Target, a response regulator from Mesorhizobium: MRKPLALIVEDEPMIVVDIEASLKQAGFAVASEPSCVRARQILALVEPDVVILDVLLQDGVSSSVAEELVARNIPFVVYSATDIEDRGEAFKAGTFVEKPADDSVLVALASSMARHPRLANTLPSG

Starting antibody Fv (heavy chain H: and light chain L:, each numbered sequentially): VH: QVQLVESGGGVVQPGRSLRLSCAASGFTLSSYNMHWVRQAPGKGLEWVAVISSFEGPTYSVDSVKGRFTISRDNSKNTLFLQMNSLRAEDTAVYYCAKRGSDRKGYFPLDVWGQGTTVTVSS VL: QSVLTQPPSVSAAPGQKVTISCSGSSSSFGIDYLSWYQQLPGTAPKLLIYDATNRASGIPDRFSGSKSGTSTTLGITGLQTGDEADYYCGTDDFSLLRRVFGGGTKLTVL

Folding the sequences together gives this model.
Amino acid sequence: MRKPLALIVEDEPMIVVDIEASLKQAGFAVASEPSCVRARQILALVEPDVVILDVLLQDGVSSSVAEELVARNIPFVVYSATDIEDRGEAFKAGTFVEKPADDSVLVALASSMARHPRLANTLPSG
Amino acid sequence: QVQLVESGGGVVQPGRSLRLSCAASGFTLSSYNMHWVRQAPGKGLEWVAVISSFEGPTYSVDSVKGRFTISRDNSKNTLFLQMNSLRAEDTAVYYCAKRGSDRKGYFPLDVWGQGTTVTVSS
Amino acid sequence: QSVLTQPPSVSAAPGQKVTISCSGSSSSFGIDYLSWYQQLPGTAPKLLIYDATNRASGIPDRFSGSKSGTSTTLGITGLQTGDEADYYCGTDDFSLLRRVFGGGTKLTVL
């Protein structure tokens, strides 16, 4: 059975290092991207089981990434020091966690969200 | 029943253009990430480009950026590769391929076309 | 040059077994998501194995995939002359943000 894939979208390297280590310890394969542009690019190649998404990145607000995650039904944690109220409706579909948080909180959420109790009942298409 | 059929290959001179087509049947093309992969004579497989099922952004290998454009026509269930400013090193068999399954984490290219041959020579 | 390393060729007699390795950096490659493809002479690649160990639909169980560390292996038992082909591993490179393939392995059945 393959490892679940977590994608971290975060431009602060020390935050990425800590979260990545904790997710790997919890049994995830982990990818990380520092920008909206790169996040959208990796999303064209892979489908993560869960995403940890920062709101403000080096290339702007990550609303376009959040919109894609919503449209593709990919669960995500919004991990941010900033208020998301005026940033777009897509962020509201994520689970908000305010920075800073204990890595154990992020790992517990990611592990819970990566589960798919009703995958077999997804709408069929031919 | 699921099938991809490429066409549009041929022999052209350097600097010329070709448009490759990939007709899909048995599935809705726009529901899947679609890829072009090429194979130069006697060489291995090289990924060329992808078009995302989400709103259609495209990505390509650096050697073709600015020259090749991947696109699709959903009404004809057809994928395209517009190849401009062709060079001898673009000589290859070009395959279209479908990214697998709508289940999470399933990443293979599970359906391939038969390929169409592009030869760029003076 | 390929970032996924495969032996350039392997050979064995009909009825024997053979293995083909594929290796790369674990931090740069989705080794858990690696696929194996068969390319018979003059034909398109065909998916054999996905997620490193799962057989694609219709693939006989004499084809198997395994992984250990940063390496994956395609195993073929009960070799037949019809297995003579090129075999490619492929996955996504999370650093280069593109799909990558190994250089291919030519299997000769003698």
């Amino acid at each position: 059975m393959r490892k679940p894939l977590a994608l971290i979208v975060e431009d602060e390297p020390m935050i990425v290092v800590d979260i990545e280590a904790s997710l790997k310890q919890a049994g995830f394969a982990v990818a990380s991207e520092p920008s909206c542009v790169r996040a959208r690019q990796i999303l064209a190649l892979v489908e993560p089981d869960v995403v940890i998404l920062d709101v403000l990145l080096q290339d702007g607000v990550s609303s376009s990434v959040a919109e894609e995650l919503v449209a593709r039904n990919i669960p995500f944690v919004v991990y941010s020091a900033t208020d998301i109220e005026d940033r777009g409706e897509a962020f509201k579909a994520g689970t908000f966690v305010e920075k800073p948080a204990d890595d154990s909180v992020l790992v517990a959420l990611a592990s819970s969200m990566a589960r798919h109790p009703r995958l077999a009942n997804t709408l069929p298409s031919g | 029943q699921v099938q991809l059929v490429e066409s549009g290959g041929g022999v052209v001179q350097p600097g010329r253009s070709l448009r490759l087509s990939c007709a899909a049947s048995g599935f809705t093309l726009s529901s899947y990430n679609m890829h072009w992969v090429r194979q130069a004579p006697g060489k291995g497989l090289e990924w060329v480009a992808v078009i995302s099922s989400f709103e259609g952004p495209t990505y390509s290998v650096d050697s073709v950026k600015g020259r090749f454009t991947i696109s699709r026509d959903n009404s004809k269930n057809t994928l395209f590769l517009q190849m401009n400013s062709l060079r001898a090193e673009d000589t290859a068999v070009y395959y279209c391929a479908k990214r697998g399954s709508d289940r999470k984490g399933y990443f293979p290219l599970d359906v391939w076309g038969q390929g169409t041959t592009v030869t760029v020579s003076s | 040059q390929s970032v996924l390393t495969q032996p350039p060729s392997v050979s064995a007699a009909p009825g024997q077994k053979v293995t083909i390795s594929c290796s790369g950096s674990s931090s740069s490659f989705g080794i858990d998501y690696l696929s194996w493809y068969q390319q018979l002479p003059g034909t398109a690649p065909k998916l054999l194995i996905y997620d490193a160990t799962n057989r694609a639909s219709g693939i006989p169980d004499r084809f198997s995939g395994s992984k250990s560390g940063t390496s994956t292996t395609l195993g073929i038992t009960g070799l037949q002359t019809g297995d003579e082909a090129d075999y490619y591993c492929g996955t996504d490179d999370f650093s280069l943000l593109r799909r990558v393939f190994g250089g291919g392995t030519k299997l000769t059945v003698l």

Every structure and binding outcome here comes from computation, and none has been measured.

## Variant H:P57D

Q: Is H:P57D, in CDR-H2, worth making?

A: Probably, yes. A gain in binding is predicted. H:Pro57 only grazes the target's helical Arg40, whereas aspartate forms a salt bridge with it, and nearby H:Glu55 gains one too. Pairing two carboxylates with this arginine seems to outweigh placing H:Asp57 near the target's negative Glu68. The mutation joins the running best.

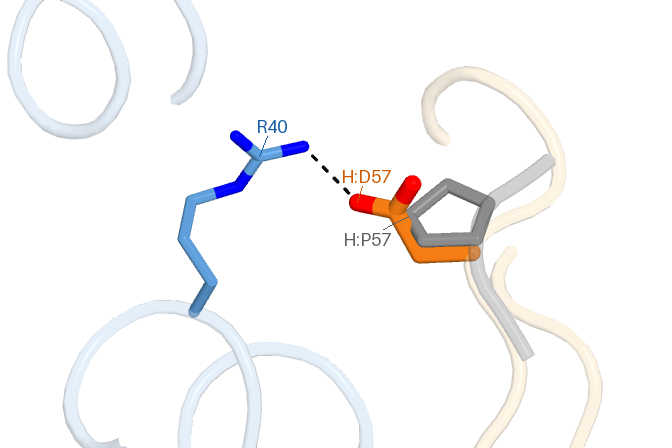
H:P57D beside target Arg40, with the old side chain gray, the new one orange and the target blue. Each close-up shows one of several predicted models, with close polar atoms joined by dashes; the description keeps to bonds found in a majority of the models.

## Variant L:D51T

Q: Does the L:D51T variant bind the target more tightly than the running best does?

A: No, it is predicted to bind less tightly. Aspartate and threonine at this CDR-L2 position both rest against the target's Arg2, so the contacts alone do not explain the drop. Losing a negative charge beside an arginine is a plausible cause. L:Asp51 stays.

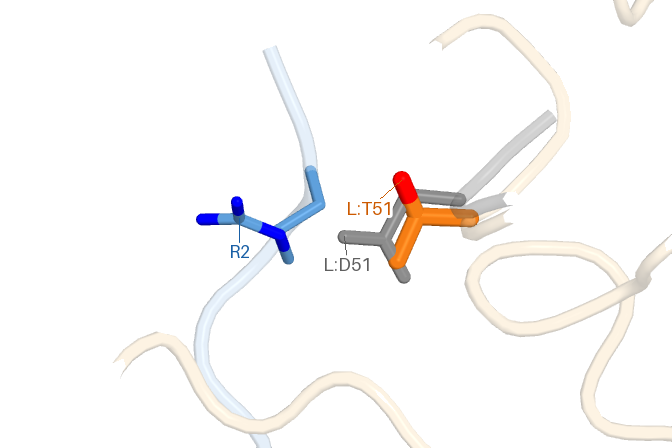
L:D51T next to the target's Arg2.

## Variant H:S52Y

Q: Would H:S52Y help or hurt the interaction with the target?

A: It is expected to hurt. In CDR-H2, H:Ser52 just brushes the target's Ala44 and Glu68. Tyrosine packs against target Leu43 and Ala44 and hydrogen-bonds to Glu68, Arg72 and the Leu43 backbone. However, the backbones of H:Lys104 and H:Gly105 lose their hydrogen bonds to target Arg2 and Glu47, respectively. Fitting the large ring may cost CDR-H3 its hold, and serine is retained.

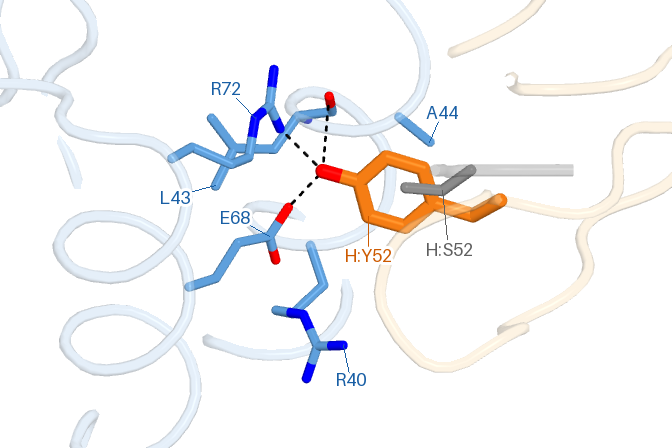
H:S52Y among target Arg40, Leu43, Ala44, Glu68 and Arg72.

## Variant L:Y33W

Q: Is there a case for putting L:Y33W into CDR-L1?

A: Not for binding; little change is expected. Both rings lie against the target's Arg2, Leu5 and Ala29. Tryptophan gives up tyrosine's hydrogen bonds to the backbone of target Lys3 and Leu5, while H:Phe107 gains contact with target Val46 and Glu47. These effects may cancel. The running best keeps tyrosine.

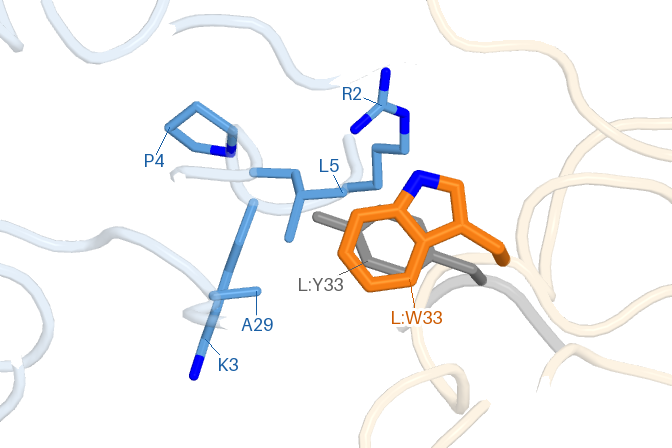
L:Y33W with target Arg2, Lys3, Pro4, Leu5 and Ala29.

## Variant L:D92V

Q: Does L:D92V give a tighter binder than the running best?

A: Yes, a much tighter one, by prediction. L:Asp92, in CDR-L3, sits against the target's Leu45, while valine reaches both Leu45 and Val46. H:Phe107 also gains contact with that Val46. A carboxylate is costly to strip of water, so a compact nonpolar side chain probably suits this hydrophobic patch far better. The mutation is carried forward.

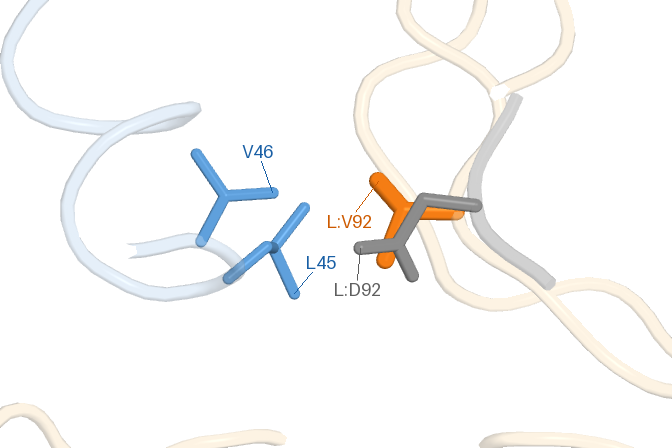
L:D92V beside target Leu45 and Val46.

## Variant L:V92P

Q: Would L:V92P strengthen or weaken the interaction?

A: It is predicted to weaken it greatly. Proline keeps valine's contact with the target's Val46 but loses Leu45. It also restricts the backbone and lacks an amide hydrogen, which may distort CDR-L3. Being nonpolar is apparently not enough here, and valine stays.

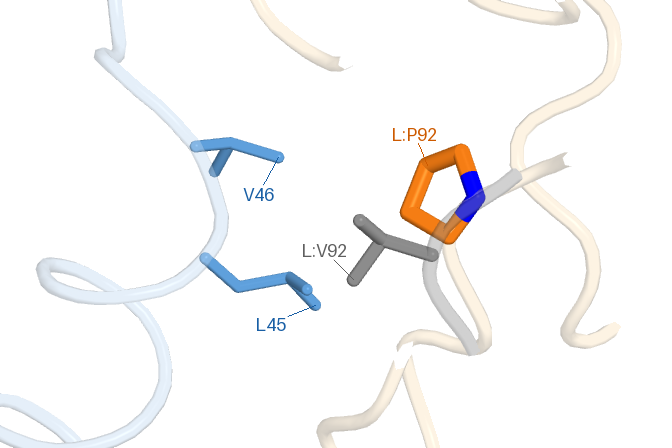
L:V92P with the target's Leu45 and Val46.

## Variant H:N33Q

Q: Consider H:N33Q in CDR-H1. Is it worthwhile?

A: Probably not; binding is predicted to fall. H:Asn33 hydrogen-bonds to the backbone of the target's Ala44. Glutamine preserves that bond and adds packing against Ala44 and Leu45, so no lost contact accounts for the result. The longer side chain may crowd this part of the helix. Asparagine remains.

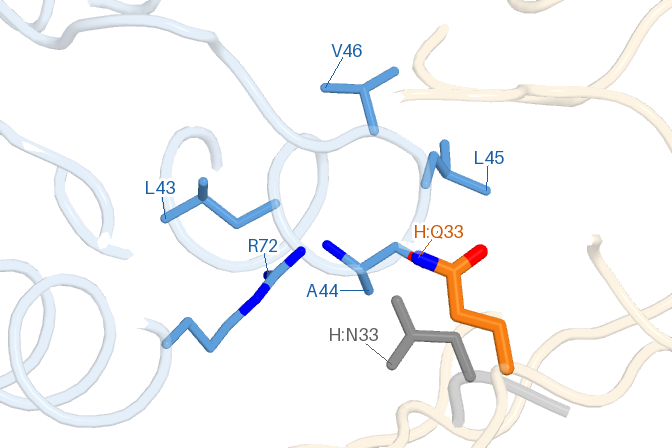
H:N33Q near target Leu43, Ala44, Leu45, Val46 and Arg72.

## Variant H:F54N

Q: Does the H:F54N variant hold the target more tightly than the running best?

A: No, its computed binding is weaker. H:Phe54 extends from CDR-H2 across the target's helical residues Arg40, Glu68 and Ala71, whereas asparagine reaches only Glu68. Even charged residues have nonpolar stems that a ring can cover, and the small amide probably leaves that surface unused. Phenylalanine is kept.

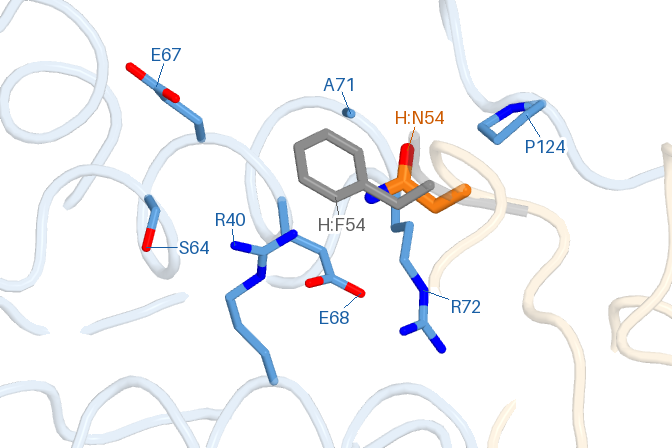
H:F54N and surrounding target residues, including Arg40, Glu68, Ala71 and Arg72.

## Variant H:R99I

Q: Would H:R99I, in CDR-H3, help or hurt?

A: Neither, really, according to the prediction. H:Arg99 forms a salt bridge with the target's Glu47 and a hydrogen bond to its Leu45 backbone, but also lies near its positive Arg72. Isoleucine merely skims Leu45. Removing attraction and repulsion together may leave the balance intact. The running best is unchanged.

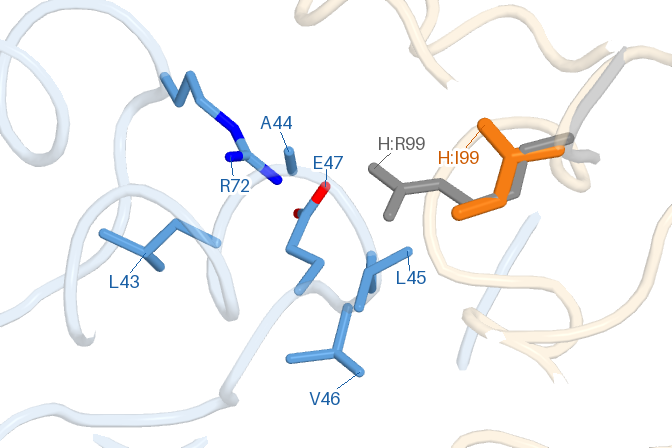
H:R99I alongside target Leu43 through Glu47 and Arg72.

## Variant L:V92Y

Q: Is L:V92Y worth adding to the binder?

A: Probably not; a large fall in binding is predicted. Tyrosine touches the target's Val46 but gives up valine's contact with Leu45. H:Tyr59 gains a hydrogen bond to the backbone of target Gln41, yet H:Arg99 loses its salt bridge to target Glu47, and the L:Ser95 backbone loses its bond to target Arg38. The ring may be too bulky for this site, so valine stays.

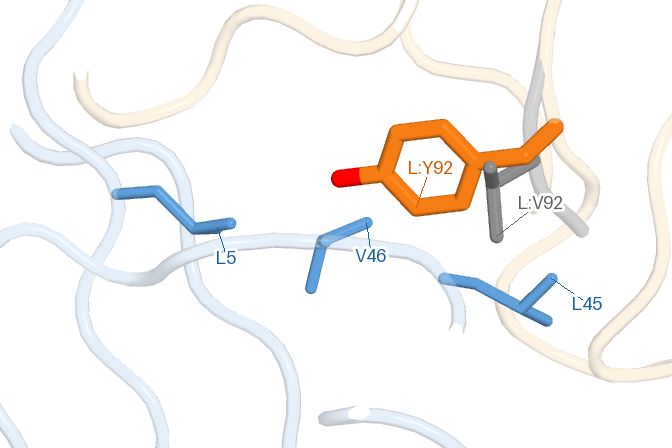
L:V92Y with target Leu5, Leu45 and Val46.

## Variant H:K104Y

Q: Does the H:K104Y variant bind more tightly than the running best does?

A: Yes, tighter binding is predicted. Neither lysine nor tyrosine makes a lasting target contact from this CDR-H3 position, so the effect appears indirect. The binder shifts, and H:Tyr106 gains packing against the target's Leu45 and Val46 and a hydrogen bond to its Arg72. H:Arg99 loses both its salt bridge to target Glu47 and its closeness to Arg72. Which change matters is unclear. The mutation enters the running best.

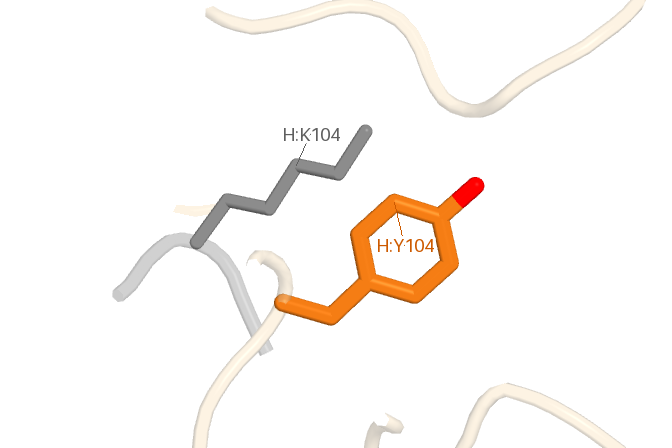
H:K104Y, with no target residue near enough to be drawn.

## Variant L:L97D

Q: Would L:L97D help or hurt the hold on the target?

A: Neither; modelled binding is about the same. L:Leu97, in CDR-L3, lies against the target's Glu33, Arg38, Gln41 and Ile42. Aspartate still packs against the last two and keeps the backbone hydrogen bond to Gln41. It forms a salt bridge with Arg38 but brings negative charge near Glu33. Meanwhile H:Tyr59 gains contact with target Arg40, and L:Phe94 loses target Ile42 and Val46. The trade appears even, and leucine remains.

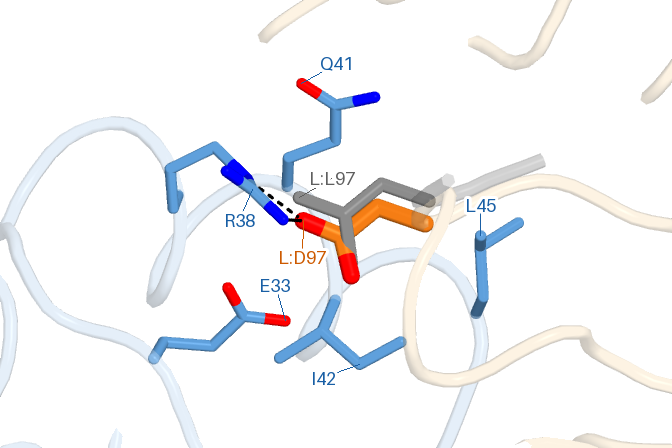
L:L97D among target Glu33, Arg38, Gln41, Ile42 and Leu45.

## Variant H:Y106M

Q: Is H:Y106M, in CDR-H3, worth adopting?

A: Not for binding; no real change is expected. Methionine preserves tyrosine's packing against the target's Leu45, Val46 and Glu47 but loses its contact and hydrogen bond with Arg72. L:Asp32 gains a salt bridge to target Lys3, while L:Phe94 loses target Val46. The Arg72 bond seems either dispensable or compensated for. Tyrosine is retained.

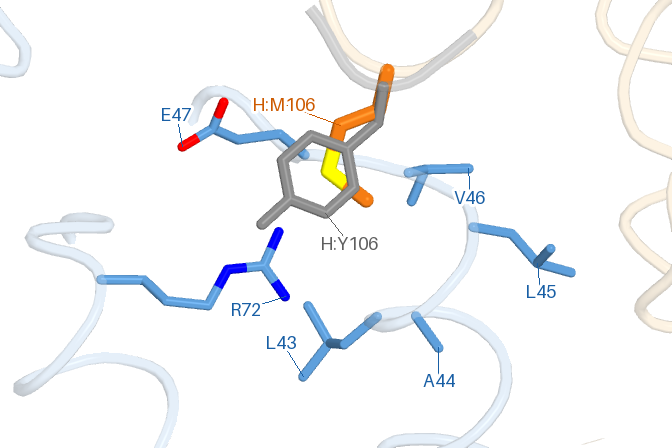
H:Y106M beside target Leu43 through Glu47 and Arg72.

## Variant L:Y33S

Q: Does L:Y33S tighten binding relative to the running best?

A: No, it is predicted to loosen it. L:Tyr33 covers the target's Arg2, Lys3, Leu5 and Ala29 and hydrogen-bonds to the Lys3 backbone, whereas serine maintains no contact. The binder shifts: H:Tyr59 gains target Arg40, but H:Tyr106 loses target Leu45, Glu47 and its bond to Arg72. Since tryptophan is tolerated at this CDR-L1 position, a broad ring probably matters more than a hydroxyl. Tyrosine stays.

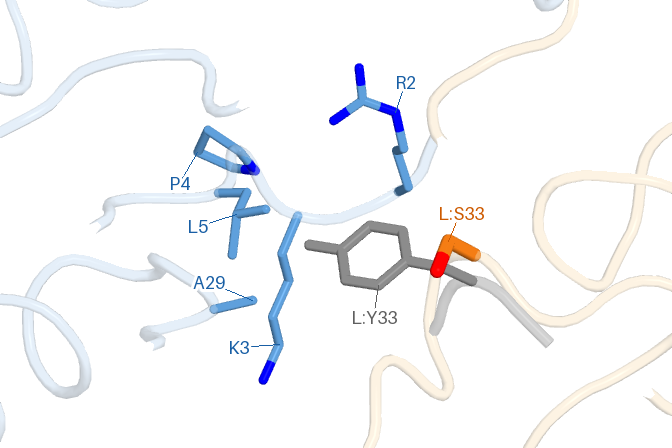
L:Y33S near target Arg2, Lys3, Pro4, Leu5 and Ala29.

## Variant H:N33L

Q: Would H:N33L help or hurt the interaction?

A: Hurt, by prediction. Leucine trades asparagine's hydrogen bond to the target's Ala44 backbone for packing against Ala44 and Leu45. The binder repositions, and H:Arg99 regains its salt bridge to target Glu47, while H:Tyr106 loses target Leu45, Val46 and its bond to Arg72. Glutamine also fares worse despite keeping the Ala44 bond, which suggests that asparagine's compact shape matters. The mutation is not kept.

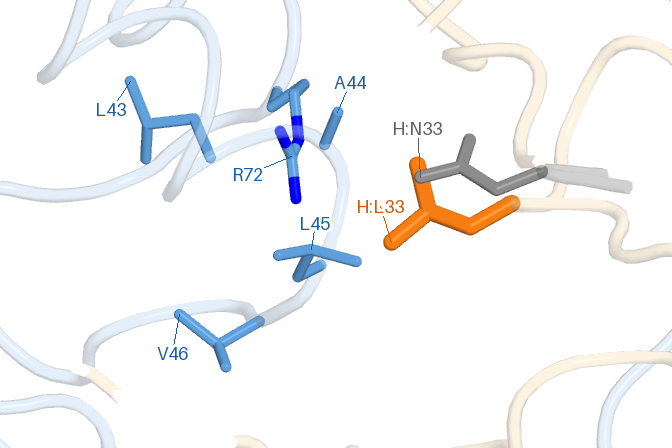
H:N33L with target Leu43, Ala44, Leu45, Val46 and Arg72.

## What the predictions favor

The overall best design combines H:P57D, L:D92V and H:K104Y, and is predicted to bind far better than the start.

Its sequence: VH: QVQLVESGGGVVQPGRSLRLSCAASGFTLSSYNMHWVRQAPGKGLEWVAVISSFEGDTYSVDSVKGRFTISRDNSKNTLFLQMNSLRAEDTAVYYCAKRGSDRYGYFPLDVWGQGTTVTVSS VL: QSVLTQPPSVSAAPGQKVTISCSGSSSSFGIDYLSWYQQLPGTAPKLLIYDATNRASGIPDRFSGSKSGTSTTLGITGLQTGDEADYYCGTVDFSLLRRVFGGGTKLTVL

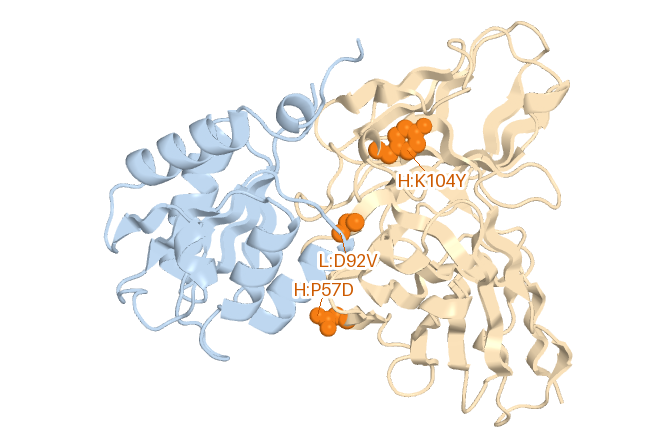
The whole final complex, with the target pale blue, the binder pale orange and the side chains changed by H:P57D, L:D92V and H:K104Y as orange spheres.

The predictions favor closely fitted nonpolar cover for the target's Leu45 and Val46. L:Val92 reaches both and far outperforms aspartate, proline and tyrosine. H:Tyr106 covers the same pair, though methionine serves about as well. H:Phe107 and L:Phe94 extend the cover to target Leu5, but neither is tested by mutation.

Around this patch, they favor acidic residues facing target arginines, with H:Asp57 and H:Glu55 at Arg40 and L:Asp51 bridging to Arg2 and Arg118 in the final model. They also favor aromatic rings at H:Phe54 and L:Tyr33, compact polar side chains at H:Asn33 and H:Ser52, and H:Tyr104, which seems to act indirectly.

Salt bridges with a like charge close by, as with H:Arg99 or L:Asp97, show no net predicted benefit. The changes to avoid are enlarging the small residues beside target Ala44, shrinking the rings of H:Phe54 or L:Tyr33, neutralizing L:Asp51, and replacing L:Val92 with an acidic, rigid or bulky residue.